A minibinder against a Streptomyces EF-Tu C-terminal domain protein

The starting design was an 88-residue minibinder that lay against a Streptomyces protein containing a translation elongation factor EF-Tu/EF1A C-terminal domain.

Target sequence: MNVGLLLHGAEAGEAERGQVLAAPGSIAAHAVFAADIALLSEDEGAAEVRTGGSLAFYVRAAAVRGVVTLPHGMDVLRPLHTATVTVALERPVALEESQAFAFRHQGRAAGSGTVTRLLRQFPGVSR

Starting design: NPPEVIEINVIGNPLDGSENEEERKYRVTIILFFDDGDIFYKTVEVKSKKELKELIEELIERFPNVEIIKIIDLEAGRIVLQIRLRPQ

Co-folded model of the target and the binder:
Amino acid sequence: MNVGLLLHGAEAGEAERGQVLAAPGSIAAHAVFAADIALLSEDEGAAEVRTGGSLAFYVRAAAVRGVVTLPHGMDVLRPLHTATVTVALERPVALEESQAFAFRHQGRAAGSGTVTRLLRQFPGVSR
Amino acid sequence: NPPEVIEINVIGNPLDGSENEEERKYRVTIILFFDDGDIFYKTVEVKSKKELKELIEELIERFPNVEIIKIIDLEAGRIVLQIRLRPQ
Repeated sequence: MNVGLLLHGAEAGEAERGQVLAAPGSIAAHAVFAADIALLSEDEGAAEVRTGGSLAFYVRAAAVRGVVTLPHGMDVLRPLHTATVTVALERPVALEESQAFAFRHQGRAAGSGTVTRLLRQFPGVSR
Repeated sequence: NPPEVIEINVIGNPLDGSENEEERKYRVTIILFFDDGDIFYKTVEVKSKKELKELIEELIERFPNVEIIKIIDLEAGRIVLQIRLRPQ
């Protein structure tokens, strides 16, 4: 019996993955997104980045810290390399798809990236 | 059938260290990776390792197609738990 977490909401026809629509013509705030990032060279001061690494993200006029997660099977992202990552920001910031950003690591400029996918929250948890 | 847990990795200083002491609020971001490539998240506050465990179990039962769950402790700025599942 597939009586998962949906038991409370199964009768309501709750979608397994909720969708949130932004107001027309506005840029919504997001805290979690997928992005392609590239590290600068070691000569430029970049250090390797690991999953769970804390980076300072610079997006438009906002500066916010976030945690990066590397793809499954990748232990480390080295200088001059690129990866598609998931970023979880300390707080939401205004973002749009294809949004460019820079980031610092360990107090130094470390690289840049582009938002590839704005992620949505799932509904129906008791919080 | 709910997804089967294949692997659990505790990466950071685990929340389990405070079980018998004082309760601490943890702001965590939970990211769900689905077998079709969809990714969803939720940021919540939990008061204990037990509450976090109960929430994870609730999510696994609710979302039978989840493949990976990552839990990020926003205060510590790091991943604390990663769970790999076999979807049904």

The binder's third strand paired with the target's C-terminal tail through backbone hydrogen bonds from Tyr41 to target Arg120 and Phe122. Binder Leu32, Phe40, Lys42, Leu59 and Phe63 gathered around that phenylalanine, while Asp36 and Asp38 formed salt bridges with target Arg17. At a second patch, binder Lys70, Ile72 and Ile79 covered the target's surface around Gly52, Val67 and Thr69. All structures and effects described here were computed, by predicting each complex and assessing its interface, and none was measured.

Each substitution was made in the best design so far, called the template. Variant Phe40→Asp behaved in the prediction as a compromised binder. On the third strand, Phe40 had rested against target Arg17, Arg120 and Phe122, and with aspartate the binder could not be placed reliably. So short and polar a side chain may have covered this surface poorly.

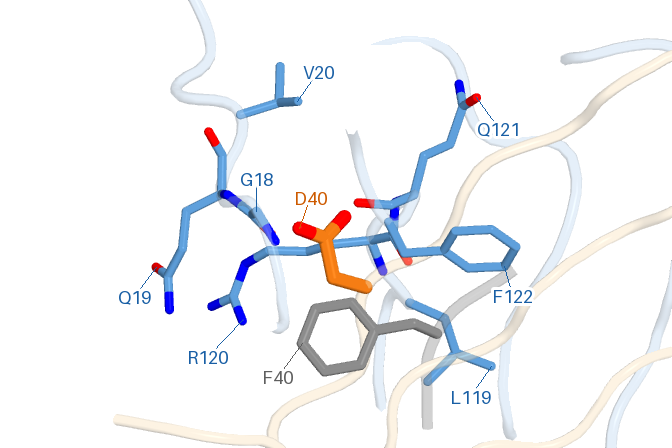
Phe40→Asp laid onto the template's pose near target Arg120 and Phe122, with the old side chain gray, the new one orange and target residues blue. Here and below, any dashes link polar atoms that lie close in one sampled model; the text goes by what most predictions agree on, which may be fewer bonds.

The binder with Tyr41→Trp was predicted to outbind the template. Tryptophan kept the backbone pairing and the contacts with target Val32, Leu119 and Gln121, while reaching Ala31 and adding a hydrogen bond to the backbone of Leu119. The larger ring, with its NH donor, probably suited this site better. This variant became the template.

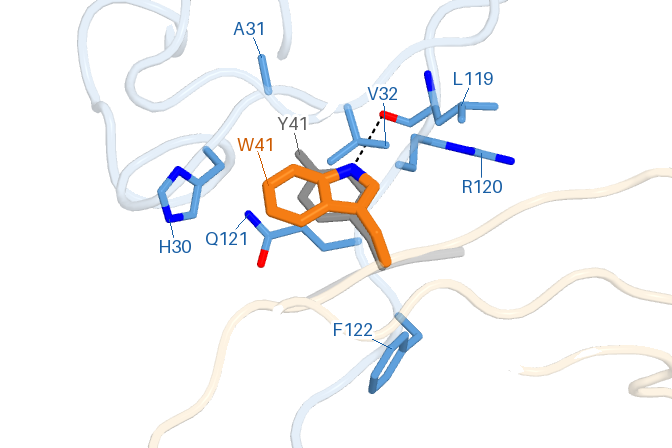
Tyr41→Trp among target Ala31, Val32 and Leu119 through Phe122.

Asp38→His produced weaker predicted binding. In the new template, this third-strand aspartate only grazed target Arg117, yet the variant had no dependable binding position. Losing a negative charge near the target's arginines may have mattered, although such a slight contact did not establish the cause.

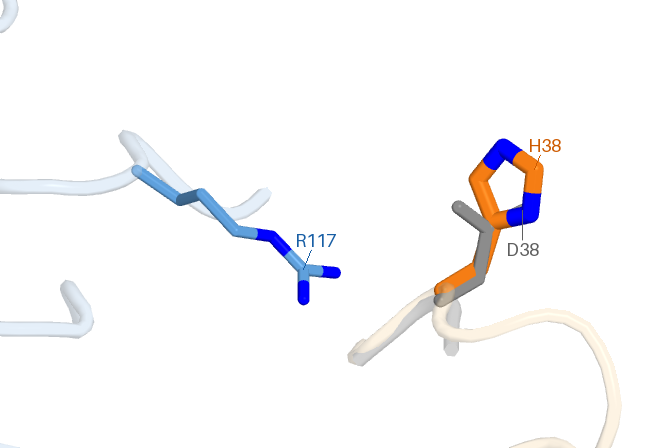
Asp38→His laid onto the template's pose beside target Arg117.

The Trp41→Phe variant was expected to bind the target worse, and its placement was uncertain. Phenylalanine remained aromatic but offered less surface to target Ala31 and Val32, and had no side-chain donor for the backbone of Leu119. Either loss could have contributed.

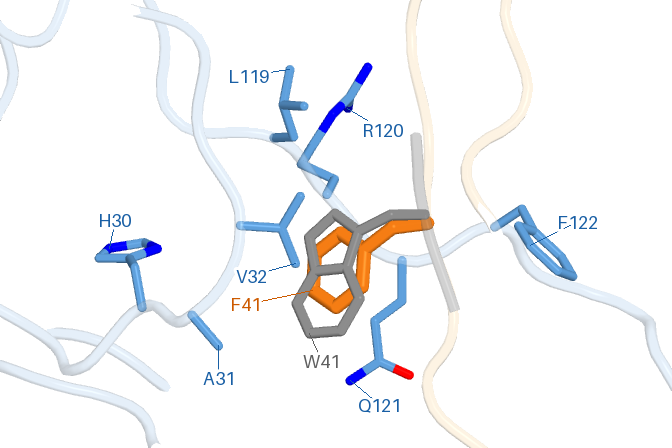
Trp41→Phe with target Ala31, Val32 and Leu119.

In the Leu32→Tyr variant, the modelled interaction was greatly weakened. Leu32, on the second strand, had been part of the hydrophobic cluster around target Phe122. No convincing complex emerged with tyrosine, whose bulk and hydroxyl may have been hard to accommodate there.

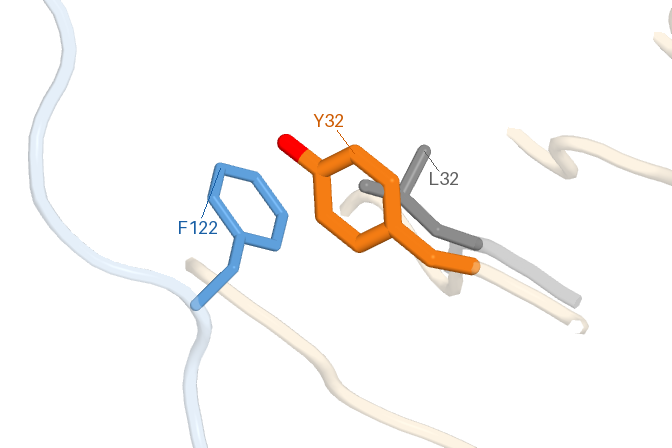
Leu32→Tyr laid onto the template's pose next to target Phe122.

With Val28→Leu, computed binding came out stronger than for the template. Neither residue at this second-strand position made lasting contact with the target. Elsewhere, however, binder Phe34 regained its contact with target Arg17, and Asp36 and Asp38 recovered their salt bridges to it. The benefit seemed indirect, perhaps arising from altered packing within the binder. Leu28 was carried forward alongside Trp41.

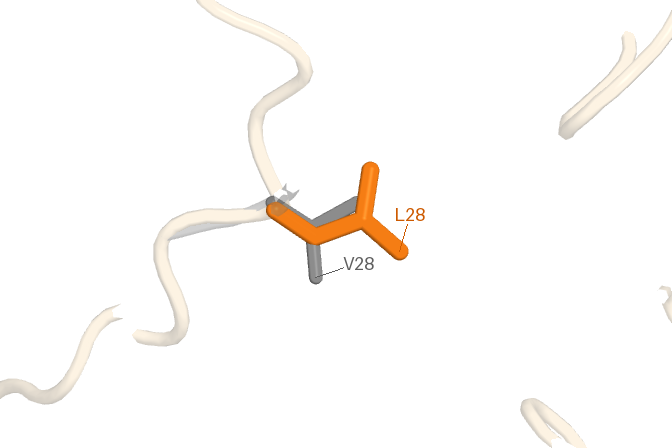
Val28→Leu, with the old binder laid onto the new pose and no target residue close enough to draw.

Variant Ile72→Val was modelled as a poorer binder. This fourth-strand position still touched target Val67, and binder Ile79 gained contact with target Thr69, but binder Ile31 lost its contact with target Thr86. Shortening the side chain may have changed how the sheet settled on the target.

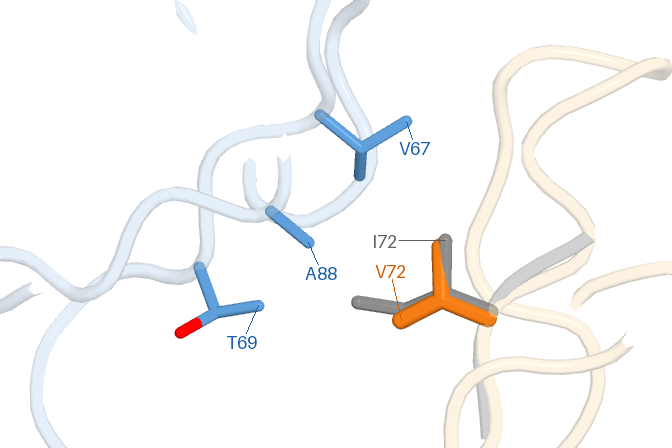
Ile72→Val facing target Val67, Thr69 and Ala88.

The binder with Trp41→Phe, now made in the Leu28 template, was predicted to underperform by a wide margin. This time the complex could be examined. Phenylalanine kept the strand pairing and the same target neighbours, but the hydrogen bond to the Leu119 backbone disappeared, as did the contacts of binder Phe34, Asp36 and Asp38 with target Arg17. An aromatic ring alone apparently could not replace the indole.

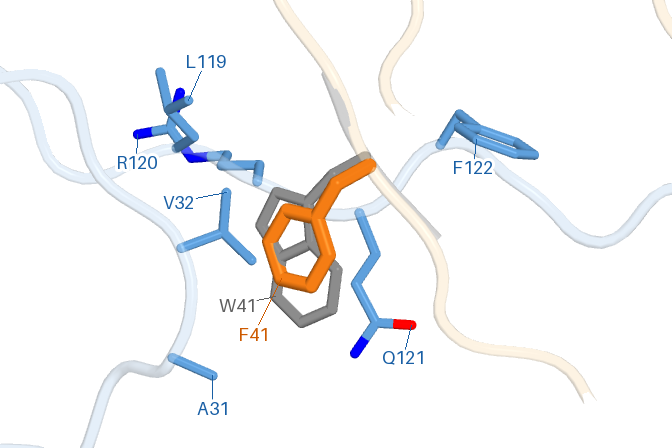
Trp41→Phe with target Val32 and Leu119 through Phe122.

Phe33→Leu produced much weaker computed binding. Phe33, on the second strand, had only brushed target Thr69 and Thr86, yet the variant could not be positioned with confidence. Those light contacts did not explain so large a loss, and the ring may also have supported the binder's own structure.

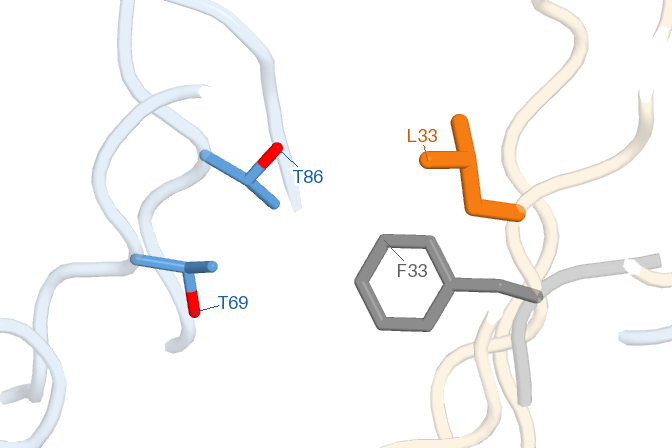
Phe33→Leu near target Thr69 and Thr86.

The Ile79→Leu variant was expected to bind far better. On the fifth strand, isoleucine had touched target Thr51 and Gly52. Leucine lay against Gly52 and Thr69, and its backbone formed a hydrogen bond with that of Gly52. Moving the side-chain branch away from the backbone plausibly let the strands approach more closely. Leu79 joined Leu28 and Trp41 in the template.

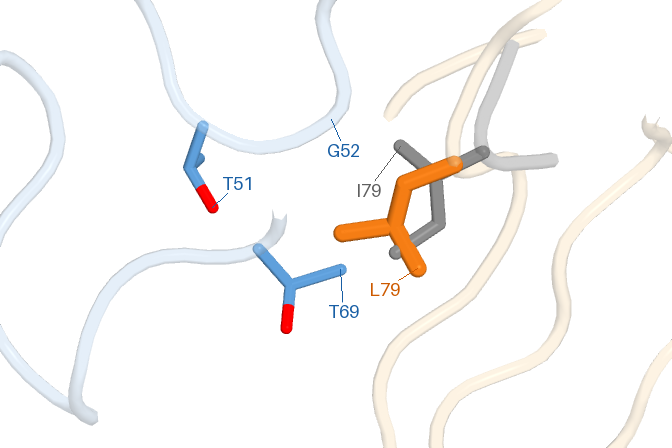
Ile79→Leu beside target Thr51, Gly52 and Thr69.

In the Trp41→Leu variant, the predicted interaction was severely weakened, and no reliable arrangement of the complex was found. Leucine could supply neither the broad ring that had lain against target Val32 and Gln121 nor the side-chain hydrogen bond to target Leu119. Hydrophobic character alone seemed insufficient.

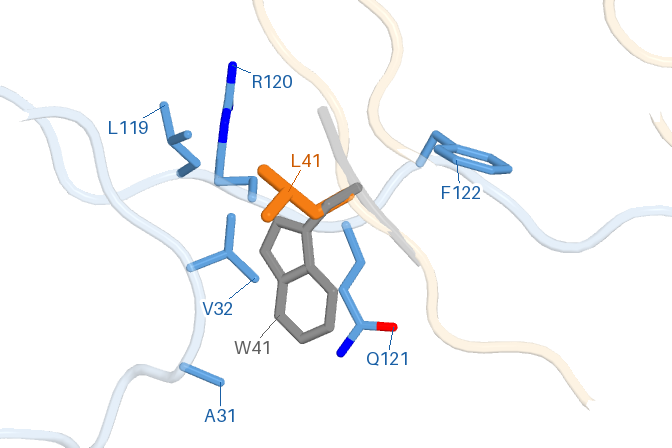
Trp41→Leu laid onto the template's pose among target Val32, Leu119 and Gln121.

With Phe40→Leu, modelled binding came out about equal to the template's. Leucine kept contact with target Arg120 and Phe122 but not Gln121, and binder Leu74 lost touch with target Val67 and Leu89. The ring appeared dispensable, but without a gain the template kept Phe40.

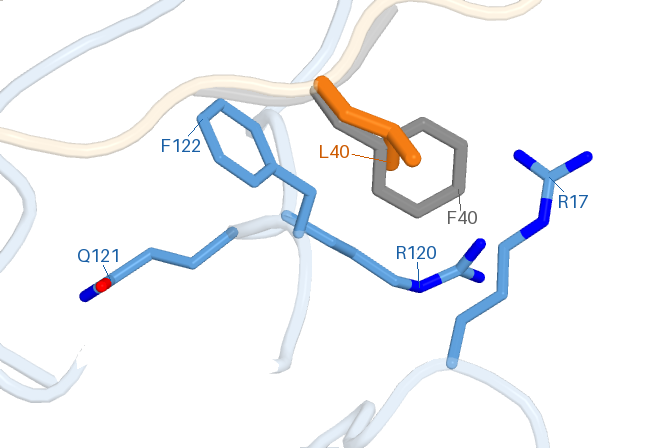
Phe40→Leu with target Arg17, Arg120, Gln121 and Phe122.

Variant Leu79→Arg behaved in the prediction as a badly compromised binder. Arginine held no persistent target contact, giving up the backbone bond to Gly52 and the fit against Thr69. Binder Ile31, Ile68 and Lys70 also lost interactions with target Thr86, His72 and Thr69, respectively. A long, charged side chain probably unsettled this whole patch.

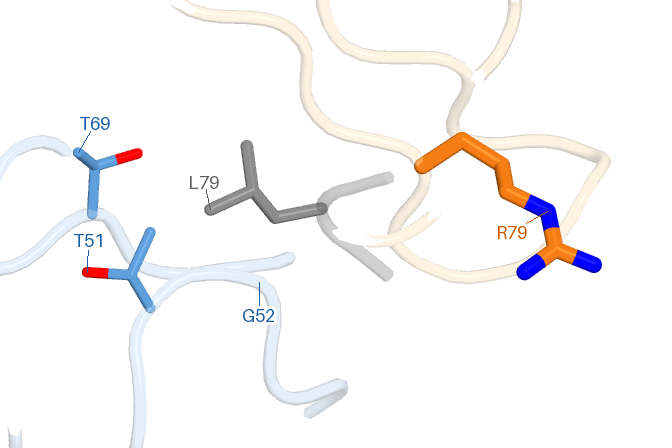
Leu79→Arg near target Thr51, Gly52 and Thr69.

The binder with Lys70→Tyr was predicted to underperform the template. From the fourth strand, lysine had hydrogen-bonded to target Thr69 and the backbone of Leu70. Tyrosine touched target Thr51 and Thr69 but made neither bond, and binder Leu79 lost its backbone bond to Gly52 and its contact with Thr69. The ring's contacts apparently did not repay those losses.

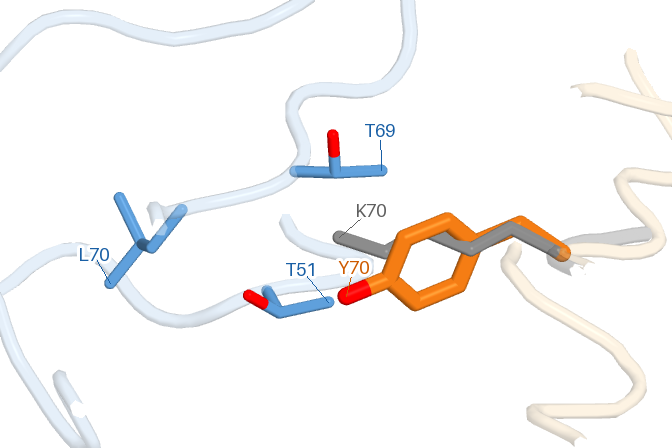
Lys70→Tyr by target Thr51, Thr69 and Leu70, with the old binder laid onto the new pose.

Phe40→Ile left computed binding essentially unaltered, and was not kept. Isoleucine met target Arg120 and Phe122 and exchanged Gln121 for Arg17. Binder Asp38 gained a salt bridge to target Arg120, perhaps offsetting the contacts that binder Glu58 lost with target Ser126 and binder Leu74 lost with target Val67 and Leu89.

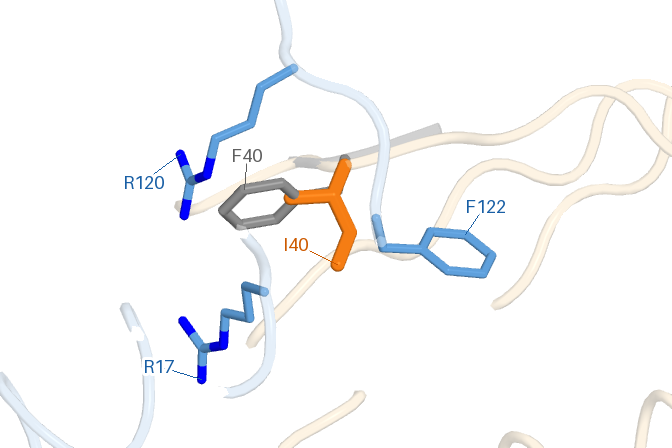
Phe40→Ile by target Arg17, Arg120 and Phe122, with the old binder laid onto the new pose.

The Ile30→Val variant was expected to bind about as well as the template. On the second strand, valine settled against target Phe122, which isoleucine had only skimmed. Binder Glu54 gained a salt bridge with target Arg127, and binder Glu58 came to rest against target Ser126. These additions brought no clear advantage, so Ile30 stayed.

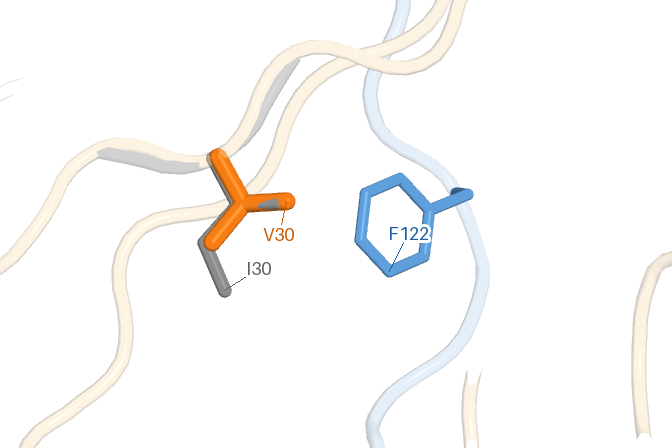
Ile30→Val next to target Phe122.

In the Phe40→Glu variant, the modelled strength of the interaction was preserved, and the template was unchanged. Glutamate lay along target Arg120 and Phe122 and formed a salt bridge with the arginine, while binder Leu74 lost contact with target Val67, Ala88 and Leu89. Negative charge was therefore tolerated here. Aspartate may simply have been too short, though it was tested in an earlier template.

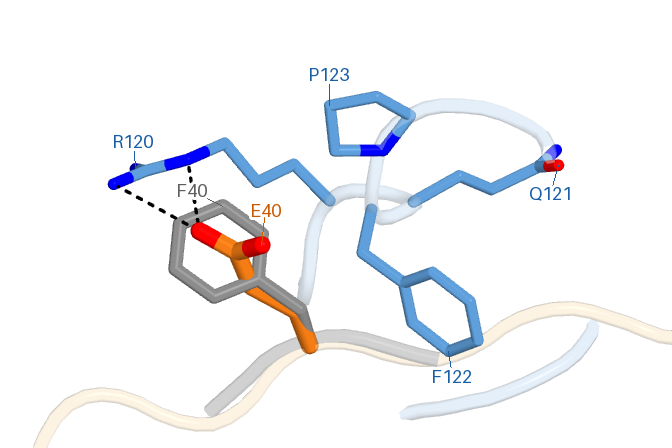
Phe40→Glu alongside target Arg120 through Pro123.

With Glu58→Ile, predicted binding came out weaker than for the template. This helix residue traded a hydrogen bond to the backbone of target Ser126 for contact with target Val3, and binder Leu79 lost contact with target Thr69. A polar link to the tail seemed more useful than the new hydrophobic contact, although Phe40→Ile had lost the same bond without a net penalty.

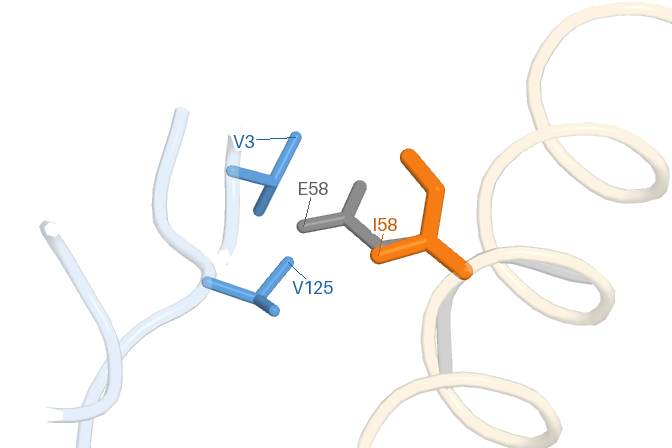
Glu58→Ile near target Val3 and Val125, with the old binder laid onto the new pose.

The best design overall was Val28→Leu + Tyr41→Trp + Ile79→Leu. It was predicted to bind far better than the starting design, with a confidently modelled interface.

Final design: NPPEVIEINVIGNPLDGSENEEERKYRLTIILFFDDGDIFWKTVEVKSKKELKELIEELIERFPNVEIIKIIDLEAGRLVLQIRLRPQ

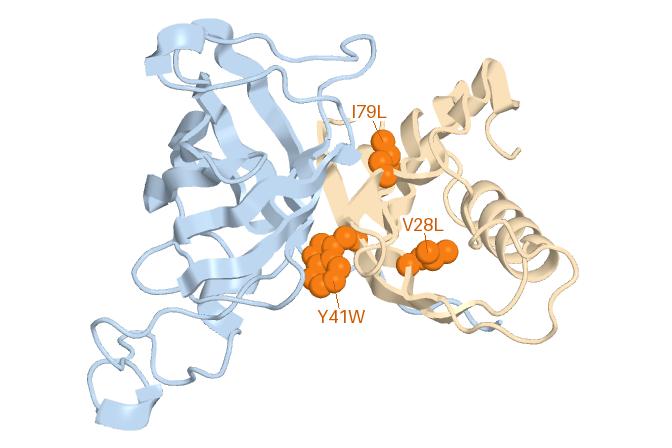
The final complex, with the target pale blue, the binder pale orange and the side chains of Leu28, Trp41 and Leu79 as orange spheres.

The predictions favored a binder that held both the target's tail and its strand surface. At the tail, they preferred tryptophan at binder position 41, where backbone pairing was joined by a broad ring and a hydrogen bond to target Leu119. Binder Leu32, Leu59 and Phe63 provided a hydrophobic seat for target Phe122, though only Leu32 was tested. On the strand surface, they favored leucine at binder position 79 against target Gly52, a hydrogen-bonding lysine at 70 and isoleucine at 72. Binder Leu28, Phe33 and Asp38 were also preferred despite having little or no direct contact in the final complex.

Binder position 40 accepted leucine, isoleucine or glutamate, and position 30 accepted valine, without predicted gain. The predictions disfavored phenylalanine or leucine at 41, tyrosine at 32 or 70, arginine at 79, aspartate at 40, the smaller side chains tried at 33 and 72, and replacement of the acidic residues at 38 and 58 by histidine and isoleucine, respectively.